Scientist: The target is bacterial ribosome-binding factor A, which helps the small ribosomal subunit mature. Its sequence is: MTGRRRVYRVAEKIRELIASKLCHTADPRFAMVTITSAAISADLGEAKIYWNINGGPERAQAAQSAFESAVGFFRSHLAKELGLRTVPRLRFYYDDTLDTVAEVERLFERLSREDKEGSGSQGVE

The starting binder is a nanobody, numbered sequentially along the chain: EVQLVESGGGVVQPGGSLRLSCVASRIIRSISSMAWYRQTPGNQRDWLATITRRGIKLYADSVKGRFTVSRDNAKNTVYLQMNSLRPEDTALYYCRDRYDDYWGQGTLVTVSS

The two are predicted to dock like this:
């Protein structure tokens, strides 16, 4: 498996595992939390988990606190399910929607640079 | 490459105050969520505070009421105001936006009598 495909597959699996674990947790601070995406570093040492929640800033505060208190719980779950020798450290980011515009702009910048470098892909990415 | 530069660390007495700054070198950082972390030797980095592009502020329980995060979009800068400092706040402090994979140098805060 190539490094890029492995990184993408691991990141998507992490998103799924965290989202699934949230559905089975009793902690009410996670109620109505959605895991929107995840990213993992190339060395698989650090994962970023992006999440959102219905219910405003007070609910977001409670959810962030719960994520930070439960890092070990989530890391243990990932260790079991991924079979990785080294479990990534986790960072949790509240995704409050307006950051999506910045992501689109960065993507367009990257695609323009890749086209200039002679990418053979017809993808819009 | 996007660069984040932390500054404002130093030595203060218990009960004192310090203001940390985090300056982003590119415009795309000014429209992104930013978070503060700290690390003591032998420990993982602890999340302290987040400020989103929309201005939502989130705090770790350990610093809530003592630390305040804010941003100045005109200067492309995020601040961490630290009040009522305690010896256990001694650490290397980092700022990161949500897209960063790189930690950089950080800024050292030492709280000692």
């Amino acid at each position: 498996m190539t490094g890029r495909r492995r990184v993408y597959r691991v990141a998507e699996k992490i998103r799924e595992l965290i989202a699934s674990k949230l559905c089975h947790t009793a902690d009410p601070r996670f109620a109505m939390v959605t895991i929107t995406s995840a990213a993992i570093s190339a060395d698989l040492g650090e994962a970023k988990i992006y999440w959102n929640i219905n219910g405003g800033p007070e609910r977001a505060q409670a959810a962030q606190s719960a994520f930070e208190s439960a890092v070990g719980f989530f890391r243990s779950h990932l260790a079991k399910e991924l079979g990785l020798r080294t479990v990534p450290r986790l960072r949790f980011y509240y995704d409050d929607t307006l950051d999506t515009v910045a992501e689109v702009e960065r993507l367009f910048e990257r695609l323009s640079r890749e086209d200039k470098e002679g990418s053979g892909s017809q993808g819009v990415e | 490459e996007v660069q984040l530069v932390e500054s404002g660390g130093g030595v203060v007495q218990p009960g004192g105050s310090l203001r940390l700054s985090c300056v982003a070198s590119r415009i795309i950082r000014s429209i992104s969520s930013m978070a503060w972390y700290r690390q003591t030797p032998g420990n993982q980095r602890d999340w302290l505070a987040t400020i989103t592009r929309r201005g939502i502020k989130l705090y770790a329980d350990s610093v809530k009421g003592r630390f305040t995060v804010s941003r100045d979009n005109a200067k492309n800068t995020v601040y961490l105001q630290m009040n009522s400092l305690r010896p256990e706040d001694t650490a290397l402090y980092y700022c990161r936006d949500r897209y960063d994979d790189y930690w950089g140098q950080g800024t050292l805060v030492t709280v000692s009598s």

Where does it sit?

Colleague: Across the target's strands, which carry Lys48, Tyr50, Arg91, Tyr93 and Tyr94, and over the neighboring helices and Asp95–Asp96 loop. The binder uses its CDR2 and CDR3 loops and some framework. All structures and binding effects here are computed and would need experimental confirmation.

Scientist: Does predicted binding get worse or better with Ile56Trp + Leu58Thr in CDR2?

Colleague: Much worse, most likely. Binder Ile56 rests on target Pro57 and Tyr94, and binder Leu58 on target Ala60, Gln61, Gln64 and Tyr94. The variant has no reliable pose. Tryptophan may crowd this patch, or threonine cover too little.

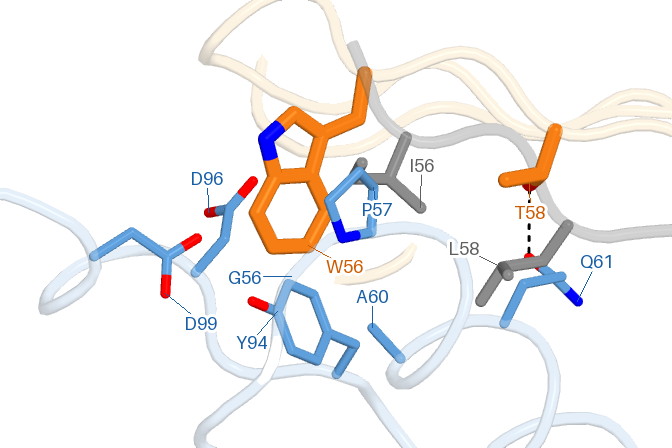
Ile56Trp + Leu58Thr near target Pro57, Ala60 and Tyr94, with old side chains gray, new ones orange and target residues blue. The close-ups each come from a single predicted structure, whose polar contacts are dashed; the discussion ignores those that don't recur across predictions.

Scientist: Label Ser32Ile + Ile56Tyr + Arg98Gln as gain, loss or neutral.

Colleague: A predicted gain, making it the working design. The pose shifts, and binder Tyr56 extends its packing to target Gly56 and Ala60, perhaps offsetting the salt bridge to target Asp95 lost at CDR3 position 98. Binder Ile32, in CDR1, makes no lasting contact.

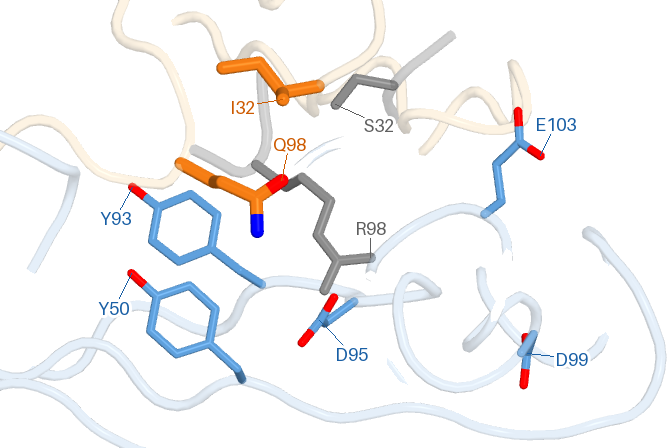
Arg98Gln and Ser32Ile with target Tyr50, Tyr93 and Asp95.

Scientist: Assume Tyr56Asp + Tyr99Ile are introduced. Is binding predicted to drop?

Colleague: Yes, sharply, with no dependable pose. The binder gives up rings that lie against target Pro57 and Tyr50, respectively. Aspartate may also suit the largely nonpolar Pro57 patch poorly.

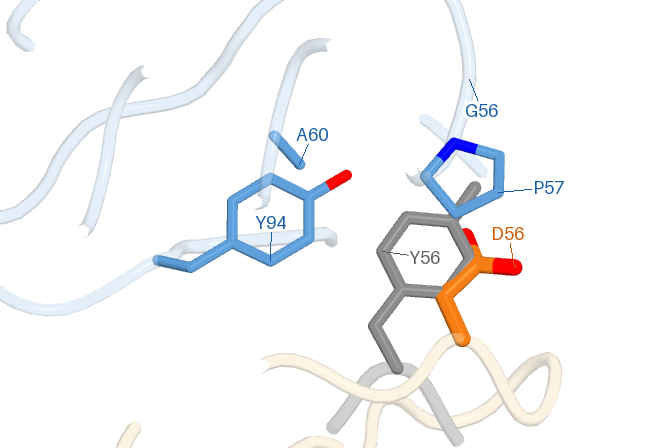
Tyr56Asp beside target Pro57, Ala60 and Tyr94.

Scientist: Determine whether binding rises after Ala35Gly + Tyr56Phe + Leu58Tyr.

Colleague: No, it is predicted to fall steeply, and the placement becomes uncertain. Binder Ala35 only grazes target Tyr93, and phenylalanine keeps the ring at 56. Tyrosine may be too bulky where binder Leu58 meets the target helix, though that substitution isn't isolated.

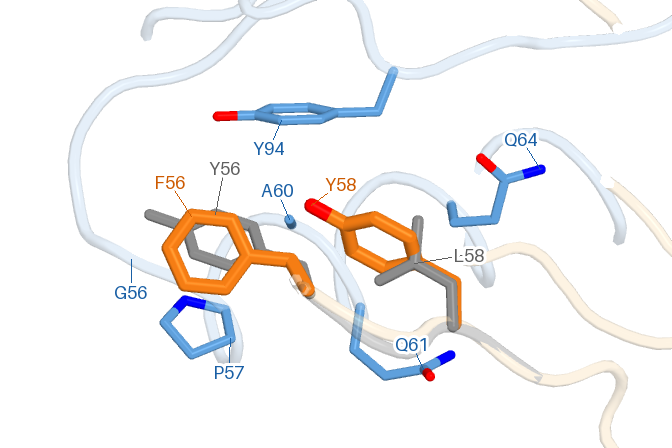
Leu58Tyr and Tyr56Phe laid onto the earlier pose, near target Pro57, Gln61 and Gln64.

Scientist: Does Tyr56His + Arg96Ile compromise binding?

Colleague: No, it's a predicted improvement and becomes the working design. Binder Arg96, in CDR3, pairs with target Glu46 but sits near the like-charged target Arg91. Isoleucine packs against that arginine instead, plausibly relieving repulsion. The pose shifts, binder His56 touches target Pro57, Tyr94 and Asp96, and binder Thr52 regains a hydrogen bond to that aspartate.

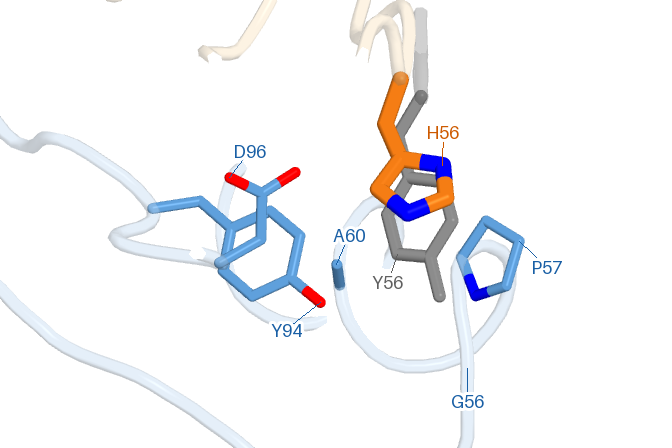
Tyr56His among target Pro57, Tyr94 and Asp96.

Scientist: Does Arg53Met + Tyr99Leu + Asp100Val lose or gain affinity?

Colleague: It loses predicted affinity. Binder positions 99 and 100 keep their backbone hydrogen bonds to target Lys48 and Arg91. In a shifted pose, binder Met53 only brushes target Thr97, where arginine packs. Losing positive charge beside the acidic target loop may contribute.

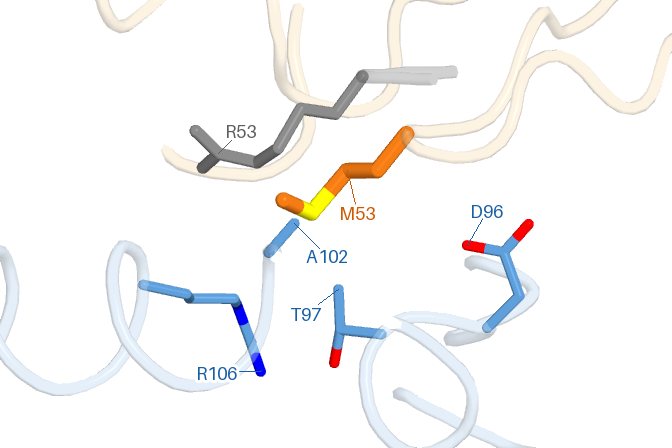
Arg53Met near target Asp96 and Thr97.

Scientist: Worse or better with Ile31Leu + Gln98Glu + Asp100Ser?

Colleague: Better, most likely, so this is now the working design. Binder Glu98 adds packing on target Tyr50, Ser100 keeps the backbone bond, and Leu31 has no persistent contact. Binder Arg53 gains a salt bridge to target Asp95, and binder Ser33 meets target Tyr93, while binder His56 leaves target Tyr94. The credit can't be divided.

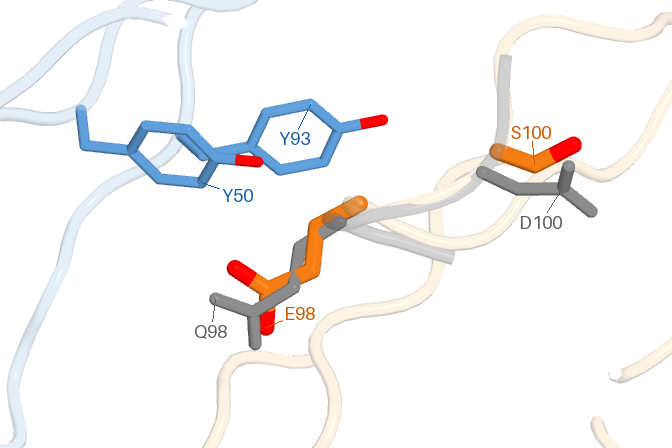
Gln98Glu and Asp100Ser with target Tyr50 and Tyr93.

Scientist: Gain, loss or neutral for Ser33Arg + Arg54Thr + Tyr59Asn?

Colleague: A large predicted loss, without a credible pose. Arginine may not fit where little binder Ser33 meets target Tyr93. Threonine probably can't match binder Arg54's reach across target Asp96 and Thr100.

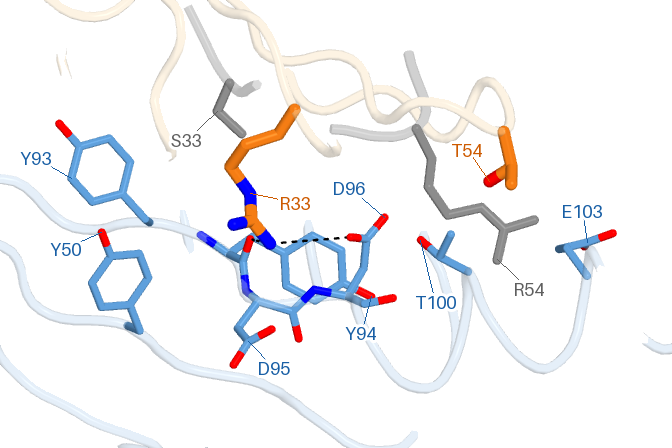
Arg54Thr and Ser33Arg near target Tyr93, Asp96 and Thr100.

Scientist: Suppose Thr52Arg + Arg54His go in. Is binding predicted to drop?

Colleague: Yes, heavily, and no pose is trustworthy. Binder Thr52 sits against target Tyr94 and hydrogen-bonds to target Asp96, a spot possibly too tight for arginine. Binder Arg54's contacts are at stake too.

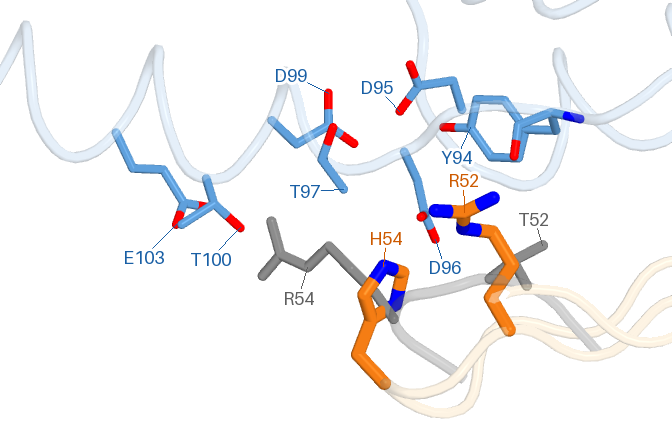
Arg54His and Thr52Arg laid onto the earlier pose, near target Tyr94, Asp96 and Thr100.

Scientist: Does binding rise after Arg53Val + Leu58Ile + Tyr99Gln?

Colleague: No, it is expected to fall a long way. Binder Val53 can't form the salt bridge to target Asp95, and binder Ile58 loses target Ala60, suggesting that leucine's shape matters. Binder Gln99 keeps the backbone bond to target Lys48.

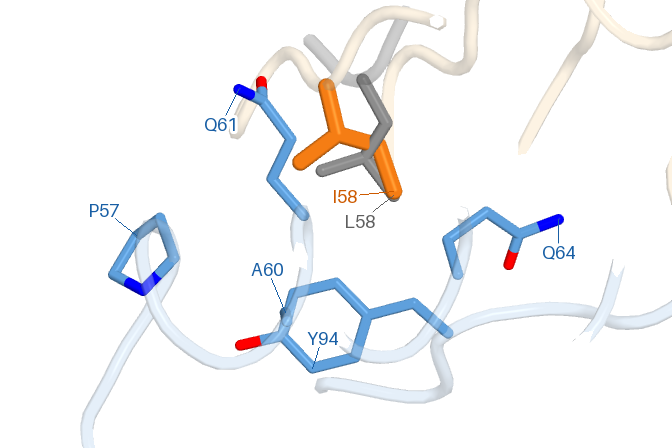
Leu58Ile against target Ala60, Gln61, Gln64 and Tyr94.

Scientist: Does His56Tyr + Tyr59Asn compromise binding?

Colleague: No, it roughly matches the working design in the predictions, and isn't adopted. Binder Tyr56 keeps target Pro57 and trades target Asp96 for Tyr94. Binder position 59 bonds to target Gln61 through its backbone, which may explain its tolerance.

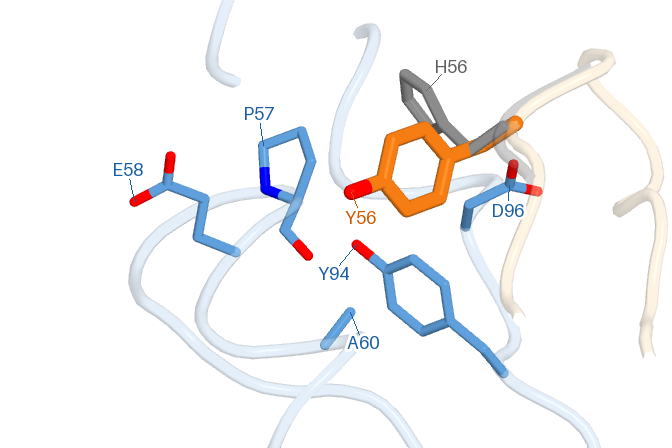
His56Tyr beside target Pro57, Tyr94 and Asp96.

Scientist: Is affinity lost or gained with Arg54His + Ile96Asp + Tyr99Asp?

Colleague: Much is lost, by prediction. Yet binder Asp96 forms a salt bridge with target Arg91, and binder His54 hydrogen-bonds to target Asp96 and Thr100. Binder positions 97 and 99 lose their backbone bonds to target Arg91 and Lys48, respectively. New polar contacts may not repay that disruption and the cost of burying charge.

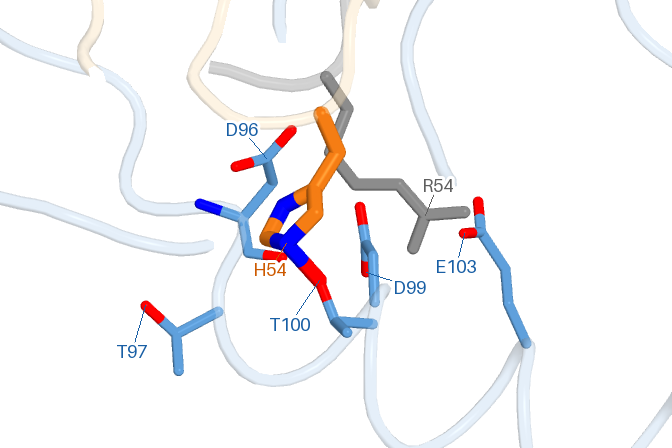
Arg54His near target Asp96 and Thr100.

Scientist: Is Ile96Arg + Glu98Asn worse or better?

Colleague: Far worse, most likely. Binder Arg96 recovers target Glu46 but again lies near target Arg91, consistent with repulsion. The shorter binder Asn98 stops packing on target Tyr50, and the binder's salt bridge to target Asp95 disappears.

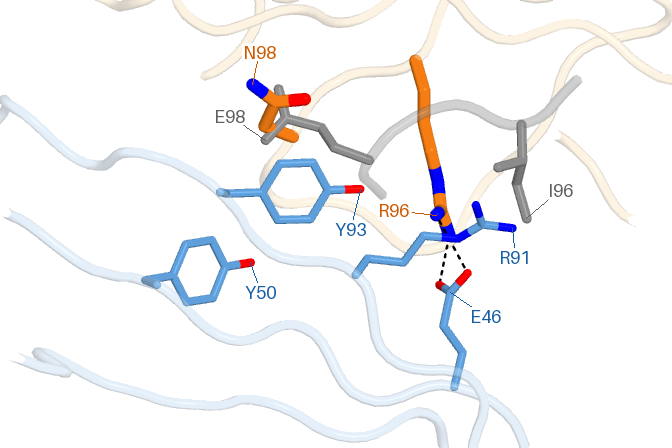
Glu98Asn and Ile96Arg with target Glu46, Tyr50, Arg91 and Tyr93.

Scientist: How would you label Leu58Tyr + Asp97Phe + Ser100Tyr?

Colleague: A large predicted loss, with no settled pose. Binder Asp97 and Ser100 both hold target Arg91 through their backbones, and bulky rings might distort that arrangement. Tyrosine at binder position 58 is again a suspect.

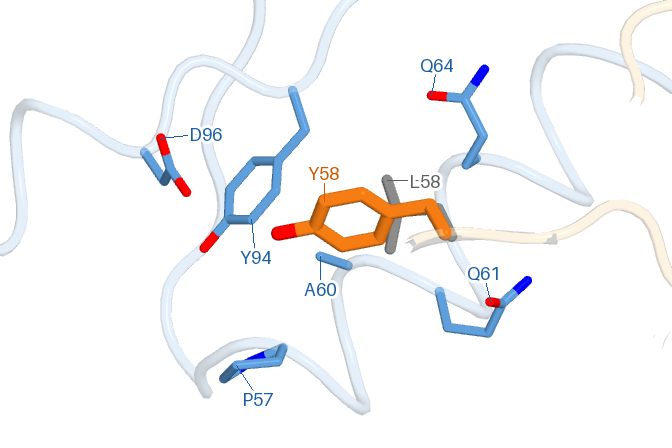
Leu58Tyr laid onto the earlier pose, near target Ala60, Gln61 and Tyr94.

Scientist: Assume Leu58Pro + Asp97Tyr + Asp101Ala. Is a drop predicted?

Colleague: Yes, a steep one, and the pose is unresolved. Alanine removes binder Asp101's salt bridge to target Lys48. Proline may distort the binder's backbone at 58, and position 97 again carries a ring.

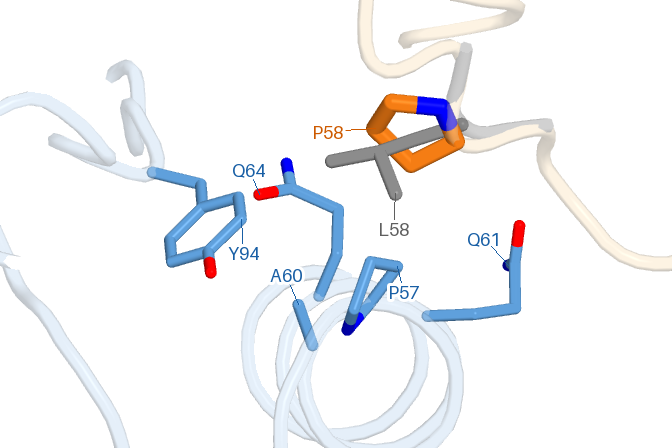
Leu58Pro laid onto the earlier pose, near target Ala60, Gln64 and Tyr94.

Scientist: Determine whether binding rises after Asp97Glu + Tyr99Phe.

Colleague: No, the prediction falls sharply. These conservative substitutions shift the pose. Binder Glu97 loses its hold on target Arg91, and binder Phe99 packs on target Tyr50 and Asp95 instead of bonding to target Lys48. Binder Arg53 also loses its salt bridge. CDR3's shape seems delicate.

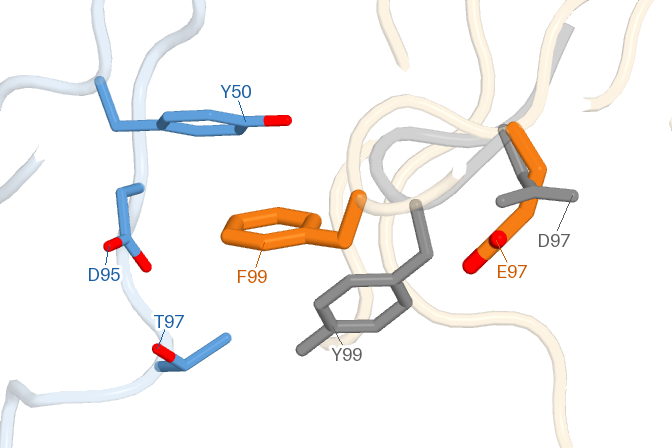
Tyr99Phe and Asp97Glu near target Tyr50 and Asp95, with the old binder laid onto the new pose.

Scientist: Which design is best overall?

Colleague: The one from the seventh step, predicted to bind far better than the start, with a confidently modelled interface. It carries Ile31Leu + Ser32Ile + Ile56His + Arg96Ile + Arg98Glu + Asp100Ser: EVQLVESGGGVVQPGGSLRLSCVASRIIRSLISMAWYRQTPGNQRDWLATITRRGHKLYADSVKGRFTVSRDNAKNTVYLQMNSLRPEDTALYYCIDEYSDYWGQGTLVTVSS

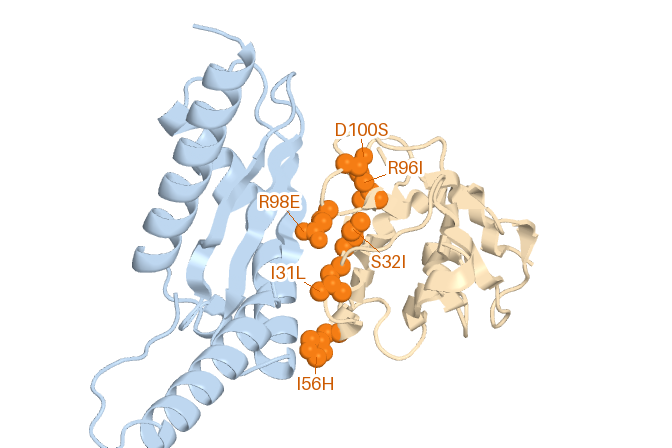
The final complex, target pale blue and binder pale orange, with side chains that differ from the start as orange spheres.

Scientist: What does this target want from a binder?

Colleague: The predictions favor a CDR3 whose backbone, from 97 to 100, hydrogen-bonds to target Lys48, Tyr50 and Arg91. That goes with nonpolar Ile96, short Asp97, Glu98 against the target's tyrosines, Tyr99, small Ser100 and acidic Asp101 on the binder. Its framework Tyr37, Trp47 and Trp103 add aromatic packing.

In CDR2, they favor compact Thr52, arginines at 53 and 54 by the target's acidic loop, histidine or tyrosine at 56, and leucine at 58.

They disfavor charge at binder position 96, bulk at 33, 52 and 97, and replacing Leu58. Substitutions always come in groups here, so each individual preference is an inference.